How does a protein grip a surface where acidic and basic side chains lie beside small hydrophobic patches? Charged groups give up their water reluctantly, so a binder must cover the greasy parts while leaving each charge either solvated or paired. That is the problem set by our target, an HTH LytTR-type domain-containing protein, and our binder is a nanobody of 120 residues.

The target's sequence is: MGQVTLTFVEGEAALEPDEILYIETCRHKNIFHTKERTYSIYRKMDEIEALMEGMEFLRCHQSFLVNMRYIRKISSYVMTLTTGQELSVPKARYREVKRRYAEYLERDKR

The starting nanobody is: QLQLVETGGGLVKPGGSLRLSCVVSGFRFRLSYLAWVRQAPGKELEWVSDIVVYLGKPYYADSVKGRFTISTDNAKNTLYLQMSSLKPEDTAVYYCARGRGPGYEGFSYWGQGTQVTVSS

Co-folded model of the target and the binder:
């Protein structure tokens, strides 16, 4: 069980990576979305992305880092999460984002 | 050992109800992406319903919406499909599946299926 322990604005917390739905940038903070609540941190998105390396997260936007477990659909420059939320995927990233998700789906078959 | 085992199929009259069960072992149930998929005689596989156990938000095919309910029991590592207002068109082998995402390309583990027959 590989928890991520960080100091959030709300206090120190240990999060299960598999329970983090996505992380979004809002002003000067990055917000970790879980089912029950959110956690905020002042670290940069690039640093968070590096920390989550190997945990099946996908940077679909400058402002979004998404746990691929919770992607439902990627179509027409929109990523739909299993929650029903829709996140924009910039045109410049779209092909690579779809490729990364397709590879994620295929790894279970090997 | 990684297993999905379906039970609860049978013969039922139109308008009747059945509850299918799928016992899941060898996986972290709470983090599983689980689905019901059916295959009618001579037809292709048809996705019926799915759920990410942790989130609990169900999705349904239009053909079953309002009649079928997917649910889970974490204590029993069991996925359910409550089927109501059954029609002859619902006759199929029903499979439980687990994978990384929606669509048949995402499902890597399958049960052996349980037969549902809706007939007068």
């Amino acid at each position: 069980m590989g928890q991520v322990t960080l100091t959030f604005v709300e206090g120190e917390a240990a999060l299960e990576p598999d329970e983090i739905l996505y992380i979004e940038t809002c002003r000067h903070k990055n917000i970790f979305h879980t089912k029950e609540r959110t956690y905020s941190i002042y670290r940069k998105m690039d640093e968070i992305e590096a920390l989550m390396e190997g945990m099946e997260f996908l940077r679909c936007h400058q402002s979004f880092l998404v746990n691929m477990r919770y992607i439902r659909k990627i179509s027409s420059y929109v990523m739909t999460l299993t929650t029903g939320q829709e996140l924009s995927v910039p045109k410049a990233r779209y092909r690579e984002v779809k490729r990364r998700y397709a590879e994620y789906l295929e790894r279970d078959k090997r | 050992q990684l297993q999905l085992v379906e039970t609860g199929g049978g013969l039922v009259k139109p308008g009747g109800s059945l509850r299918l069960s799928c016992v899941v072992s060898g996986f972290r149930f709470r983090l599983s992406y689980l689905a019901w998929v059916r295959q009618a005689p001579g037809k292709e596989l048809e996705w019926v319903s799915d759920i990410v156990v942790y989130l609990g938000k169900p999705y349904y095919a239009d053909s079953v919406k309002g009649r079928f309910t997917i649910s889970t029991d974490n204590a029993k590592n069991t996925l359910y499909l409550q089927m109501s207002s059954l029609k002859p068109e619902d006759t199929a082998v029903y499979y439980c599946a687990r994978g990384r995402g929606p669509g048949y390309e995402g499902f890597s583990y399958w049960g052996q299926g349980t037969q549902v027959t809706v007939s007068s």

All structures and outcomes here are computed predictions, and none comes from an experiment. Numbering runs sequentially along each chain, with no antibody scheme applied. Each mutant is made from, and compared with, the best design so far, initially the starting nanobody.

Begin in CDR1, the first binding loop, where the binder's Tyr33 hydrogen-bonds to the target's Arg72. How does Tyr33→Trp bind compared with the starting design? It is predicted to bind far more weakly. No reliable bound arrangement emerges, perhaps because the larger indole ring does not fit. Tyrosine stays.

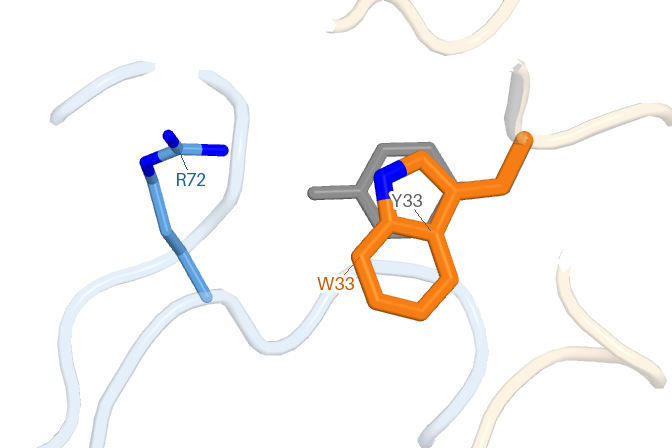
Tyr33→Trp on the earlier design's pose beside target Arg72, with the old side chain gray, the new one orange and target residues blue. In every panel, a dashed line is a polar contact in that particular model; the text goes by what most predictions agree on, which may be fewer bonds.

Leu31 in CDR1 rests against the target's Asp18 and makes a backbone hydrogen bond to its Arg69, while Gly106 in CDR3 grazes target Leu105. What do Leu31→Gln and Gly106→Ser together do to binding? They enhance it, the prediction says, and both are carried forward. Gln31 still lies against Asp18 but loses the backbone bond, and Ser106 brushes target Leu105, Glu106 and Lys109. Elsewhere the binder's Arg30 gains a salt bridge to Asp18, while its Tyr54 loses hydrogen bonds to the target's backbone. Polar side chains may suit these charged surroundings, but we cannot credit either substitution alone.

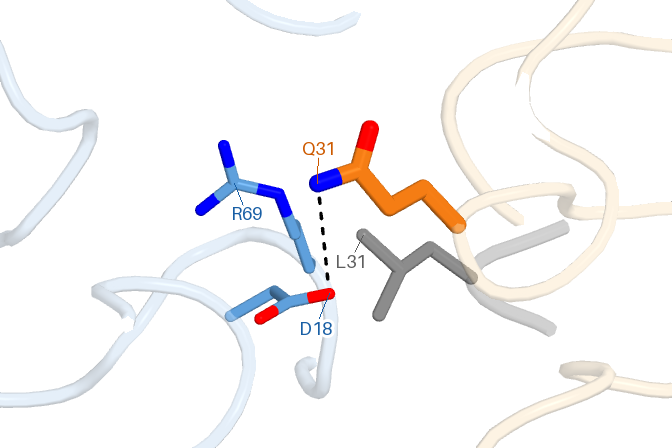
Leu31→Gln with target Asp18 and Arg69.

Phe107 in CDR3 only skims the target's Asp108. Is Phe107→Leu a help, a hindrance or neither? A predicted help, and this mutant becomes the best design so far. Leu107 makes no lasting contact with the target, and some hydrogen bonds disappear, including the one from binder Tyr33 to target Arg72. The contacts do not explain the gain.

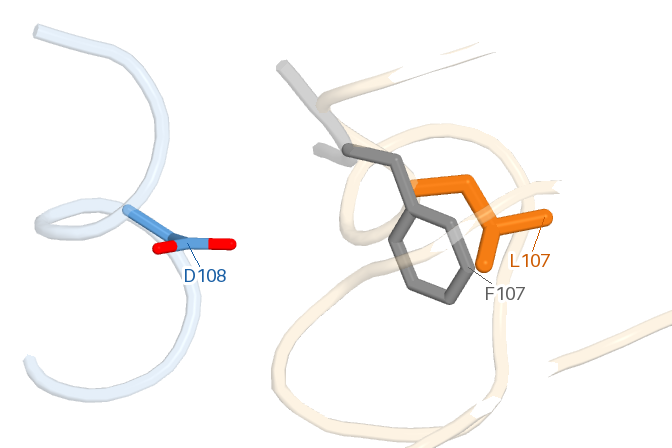
Phe107→Leu with target Asp108.

The binder's Tyr33 now just reaches Arg72. Its Arg100, in CDR3, forms a salt bridge with target Glu56, hydrogen-bonds to the backbone of Tyr104, and lies along the helical residues Tyr104, Leu105, Arg107 and Asp108. Is Tyr33→Phe with Arg100→Lys better, worse or the same? Worse, by prediction, so neither is kept. Phe33 remains marginal, while Lys100 holds on to Tyr104 and Leu105 but loses the salt bridge and the other packing. Lysine may be a poor replacement for arginine's broad guanidinium group, though this pair cannot separate the two effects.

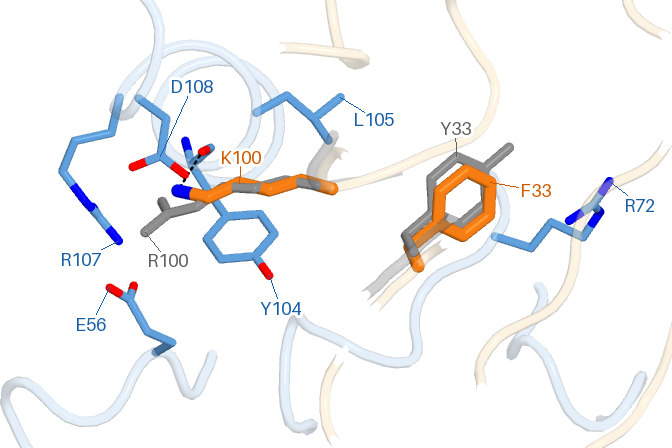
Arg100→Lys and Tyr33→Phe with target Glu56, Arg72, Tyr104, Leu105, Arg107 and Asp108.

Ser106 in CDR3 now sits against the target's Leu105. How does Ser106→Asp compare with the best design so far? Its computed binding is far weaker, with no dependable pose, and serine stays. A plausible cause is repulsion between the new carboxylate and the target's nearby Glu106 and Asp108.

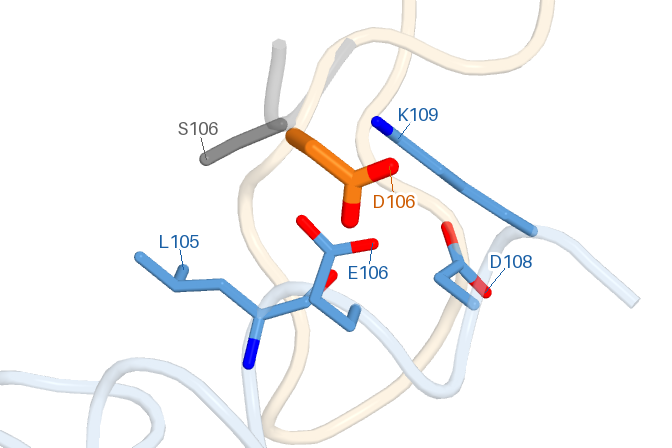
Ser106→Asp on the earlier design's pose, with target Leu105, Glu106, Asp108 and Lys109.

Over in CDR2, Val52 nestles against the target's Tyr70 and Thr82. What is the consequence of Val52→Ile? Predicted binding is essentially unaltered. Isoleucine touches the same residues, so its extra carbon seems to fit without adding anything useful. We keep valine.

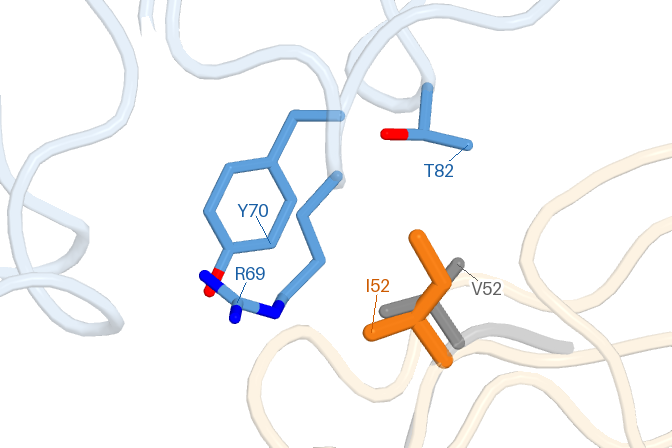
Val52→Ile with target Arg69, Tyr70 and Thr82.

In the same loop, Tyr54 lies against target Glu19, Lys35 and Tyr70, and its backbone hydrogen-bonds to Lys35. What is your verdict on Tyr54→Lys: help, hindrance or neither? A large hindrance in the model, so it is dropped. No convincing complex forms. Although lysine could pair with Glu19, it probably sacrifices the ring's broad packing surface and brings a positive charge close to Lys35.

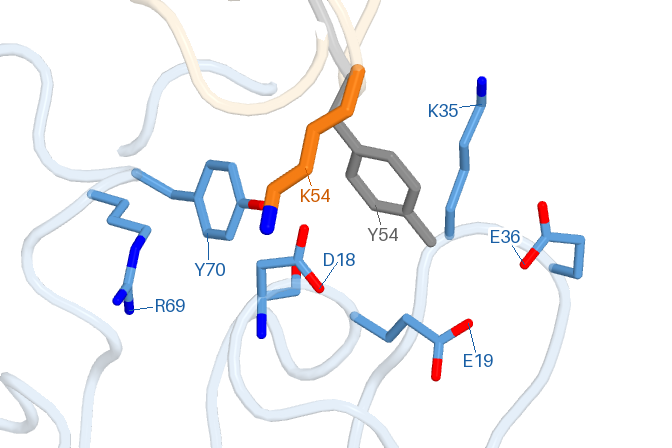
Tyr54→Lys on the earlier design's pose, with target residues including Glu19, Lys35 and Tyr70.

Tyr59, also in CDR2, leans on the target's Arg72 and hydrogen-bonds to the backbone of its Thr82. Is Tyr59→Gln better, worse or the same? It is predicted to be worse, and tyrosine stays. Glutamine still meets Arg72 but loses the hydrogen bond, and the binder's Lys57 slips off target Thr83. The rigid ring likely holds its hydroxyl where a shorter, flexible amide cannot reach.

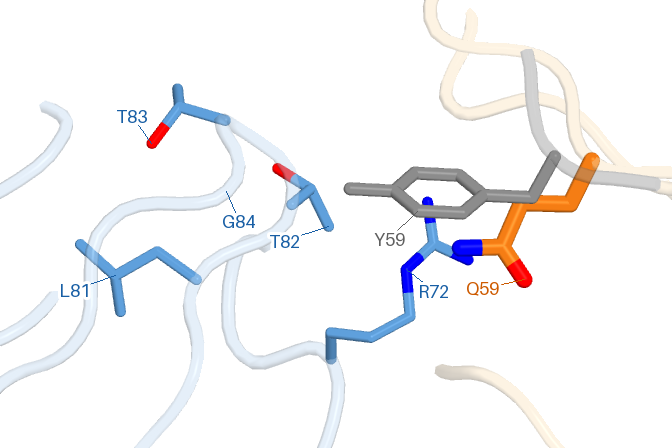
Tyr59→Gln with target Arg72, Leu81, Thr82, Thr83 and Gly84.

Arg30 in CDR1 forms a salt bridge with target Asp18, and Glu105 in CDR3 makes a backbone hydrogen bond to target Lys109. How does a mutant with Arg30→His and Glu105→Gln bind? Far more weakly than the best design so far, according to the prediction, and neither is kept. There is no trustworthy pose to inspect. Short, mostly neutral histidine would probably lose the salt bridge, but either substitution could be responsible.

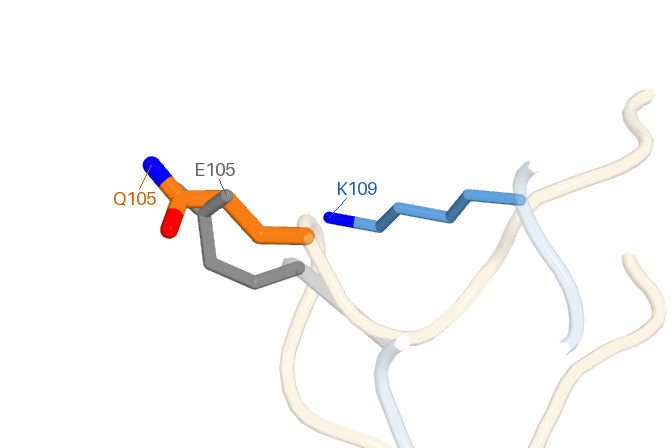
Glu105→Gln on the earlier design's pose, with target Lys109.

Lys57 in CDR2 rests on the target's Thr83. What does Lys57→Pro do to binding? Modelled binding is greatly reduced, so lysine stays. Proline itself touches both Thr82 and Thr83, but binder Val52 loses target Thr82, and binder Tyr54 loses target Tyr70. Proline's constrained backbone may bend the loop and displace its neighbours.

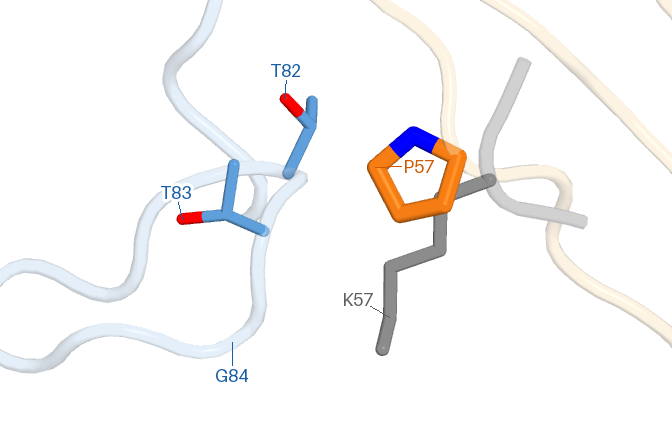
Lys57→Pro with target Thr82, Thr83 and Gly84.

Return to the binder's Arg100, paired with target Glu56 and stretched along the helix around Tyr104. Would Arg100→Gln help, hinder or do neither? It is computed to hinder severely, yielding no settled complex, and is set aside. Glutamine is shorter and uncharged, so it presumably forfeits the salt bridge and much of the packing.

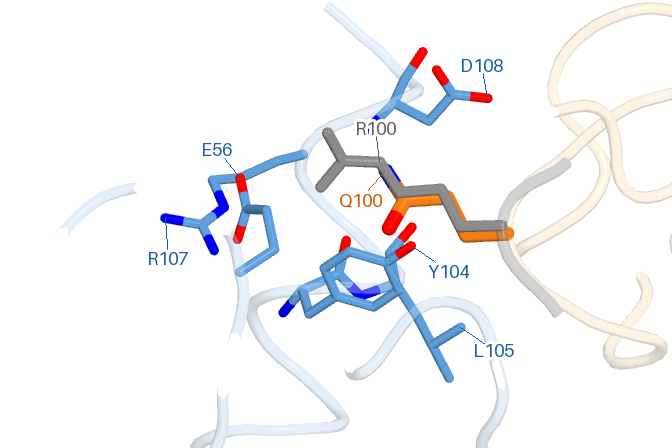
Arg100→Gln on the earlier design's pose, with target Glu56, Tyr104, Leu105, Arg107 and Asp108.

Next door in CDR3, Gly101 lightly brushes the target's Tyr101 and Leu105. Is Gly101→Ile better, worse or the same? Far worse, the model says, and glycine stays. The mutant cannot be placed reliably on the target. A branched side chain may crowd the helix, or the loop may need a backbone shape that glycine adopts easily.

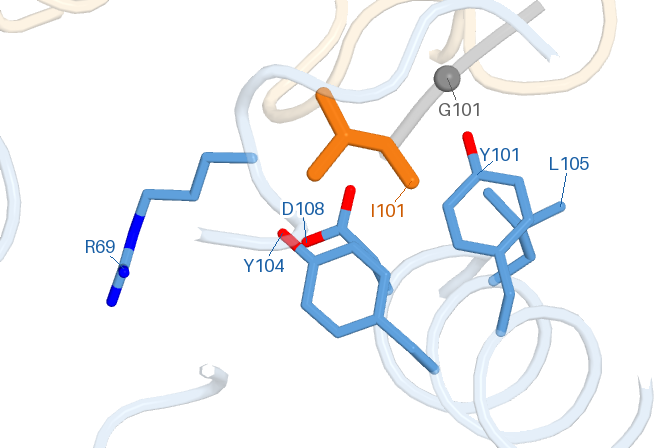
Gly101→Ile with target Arg69, Tyr101, Tyr104, Leu105 and Asp108.

Back in CDR1, Gln31 touches and hydrogen-bonds to the target's Asp18. How does Gln31→Phe bind by comparison? It is predicted to bind more tightly, and becomes the best design so far. The ring spreads across target Glu16, Asp18, Glu19 and Arg69, and the backbone hydrogen bond to Arg69 returns. The binder's Arg30 trades Asp18 for Glu16, and its Tyr54 regains hydrogen bonds to the backbone of target Glu19 and Lys35, although its Arg98 loses a salt bridge to target Asp108. Charged side chains have carbon stems, and a flat ring probably covers these better than glutamine or leucine does.

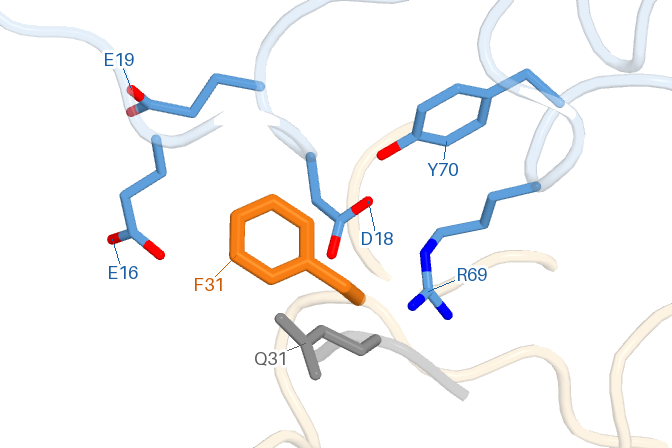
Gln31→Phe with target Glu16, Asp18, Glu19, Arg69 and Tyr70.

The binder's Tyr33 still makes only glancing contact with target Arg72. What follows from Tyr33→Phe on its own? Computed binding is about unchanged, and tyrosine is retained. Phenylalanine grazes Arg72 in the same way, so the hydroxyl appears dispensable. This points to Arg100→Lys as the costly half of the earlier pair, though position 31 has changed since then.

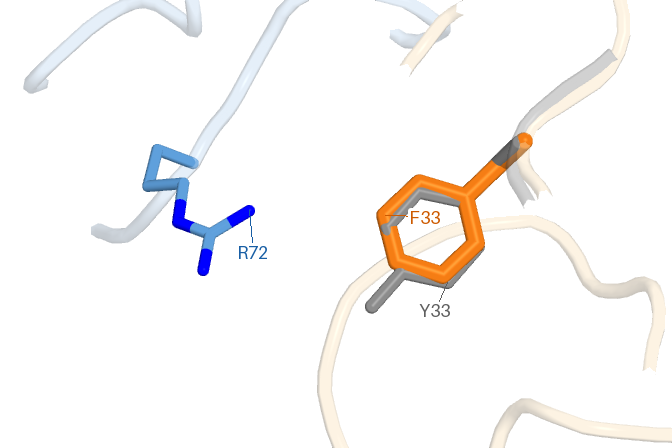
Tyr33→Phe with target Arg72.

Gly99 in CDR3 has no persistent contact with the target. Is Gly99→Asn a help, a hindrance or neither? A major predicted hindrance, with no credible bound pose, so glycine stays. Direct contacts offer no explanation. Perhaps glycine lets the loop turn so as to present the neighbouring Arg100.

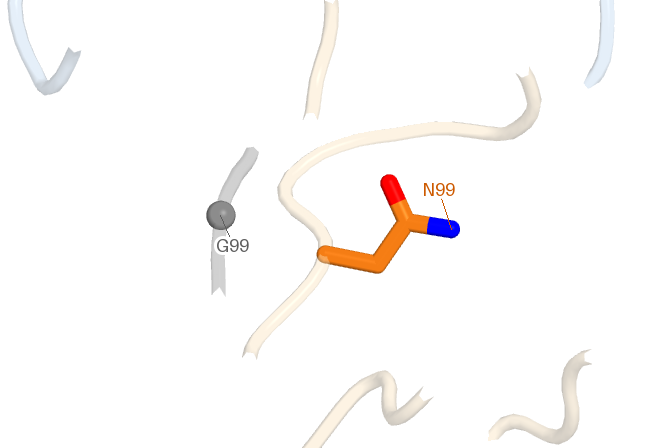
Gly99→Asn, with no target residue near enough to be drawn.

In CDR2, Tyr54 now contacts target Glu19, Leu21, Lys35 and Tyr70 and hydrogen-bonds to the backbone of Glu19 and Lys35. Binder Lys57 touches target Thr83 and bonds to its backbone. Is Tyr54→Phe with Lys57→Val better, worse or the same? About the same in the prediction, and neither is adopted. Phe54 loses the hydroxyl's bonds and the Leu21 contact but keeps the other packing and its own backbone bond to Lys35, while Val57 hardly reaches target Thr82. Unless the substitutions offset each other, the ring seems to matter most at 54, and the charge at 57 seems optional.

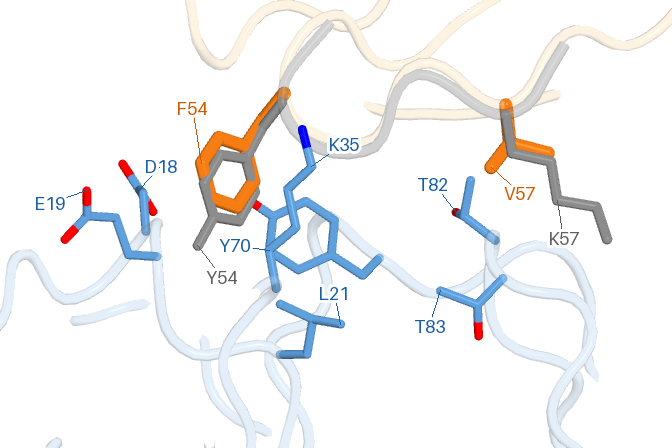
Tyr54→Phe and Lys57→Val with target residues including Glu19, Leu21, Lys35, Tyr70, Thr82 and Thr83.

The binder's Arg100 now forms salt bridges with both Glu56 and Asp108 of the target, while lying along the helix near the like charge of Arg107. How does Arg100→Leu bind compared with the best design so far? It is expected to bind far more weakly, and arginine stays. No well-defined complex appears. Taken with lysine and glutamine, this suggests that the site rewards arginine's combination of reach, charge and hydrogen bonding, which hydrophobic packing alone cannot replace.

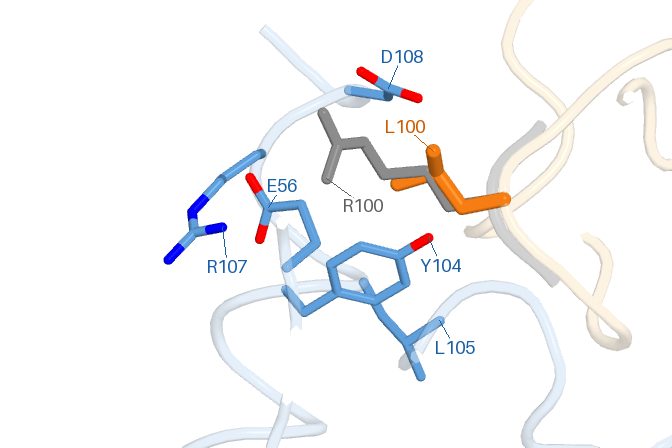
Arg100→Leu on the earlier design's pose, with target Glu56, Tyr104, Leu105, Arg107 and Asp108.

Leu55 in CDR2 sits on a patch formed by target Leu21, Tyr70, Thr82 and Thr83. What does Leu55→Ile mean for binding? It is predicted to leave it much as it is, so leucine remains. Isoleucine meets the same residues, although binder Arg30 loses its bridge to target Glu16 and binder Lys57 its hydrogen bond to Thr83. The patch apparently accepts either hydrophobic shape.

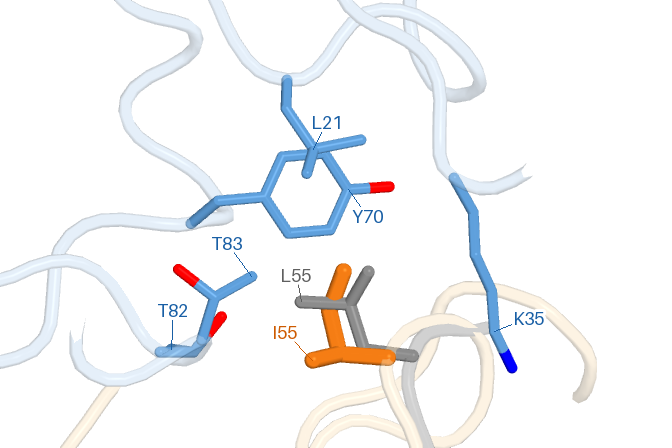
Leu55→Ile with target Leu21, Lys35, Tyr70, Thr82 and Thr83.

The best design of the series therefore carries Leu31→Phe, reached by way of glutamine, together with Gly106→Ser and Phe107→Leu. It is predicted to bind far better than the starting nanobody, and its interface is modelled with confidence.

Its sequence is: QLQLVETGGGLVKPGGSLRLSCVVSGFRFRFSYLAWVRQAPGKELEWVSDIVVYLGKPYYADSVKGRFTISTDNAKNTLYLQMSSLKPEDTAVYYCARGRGPGYESLSYWGQGTQVTVSS

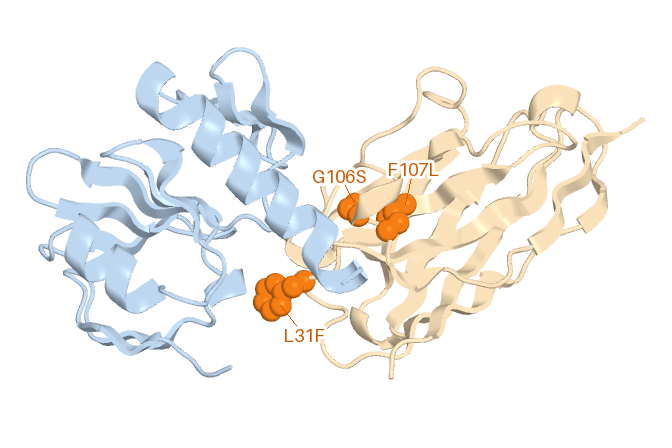
The whole final complex, with the target pale blue, the binder pale orange and the side chains that differ from the start as orange spheres.

So what does this target want from a binder? In CDR1, the predictions favor phenylalanine at 31, lying across the target's Glu16, Asp18, Glu19 and Arg69, with binder Arg28 and Arg30 pairing with those acids. In CDR2, they favor an aromatic ring at 54 and aliphatic side chains at 52 and 55 around target Tyr70, plus tyrosine at 59 against target Arg72, which also pairs with binder Asp50. In CDR3, they favor arginine at 100, reaching target Glu56 and Asp108, flanked by glycines at 99 and 101. Serine serves at 106, and leucine is preferred to phenylalanine at 107, for reasons the contacts leave open.

The predictions argue against tryptophan at binder position 33, lysine at 54, proline at 57, glutamine at 59, aspartate at 106, and histidine at 30 combined with glutamine at 105. They also disfavor every mutant tried that alters the binder's Arg100 or the glycines on either side of it.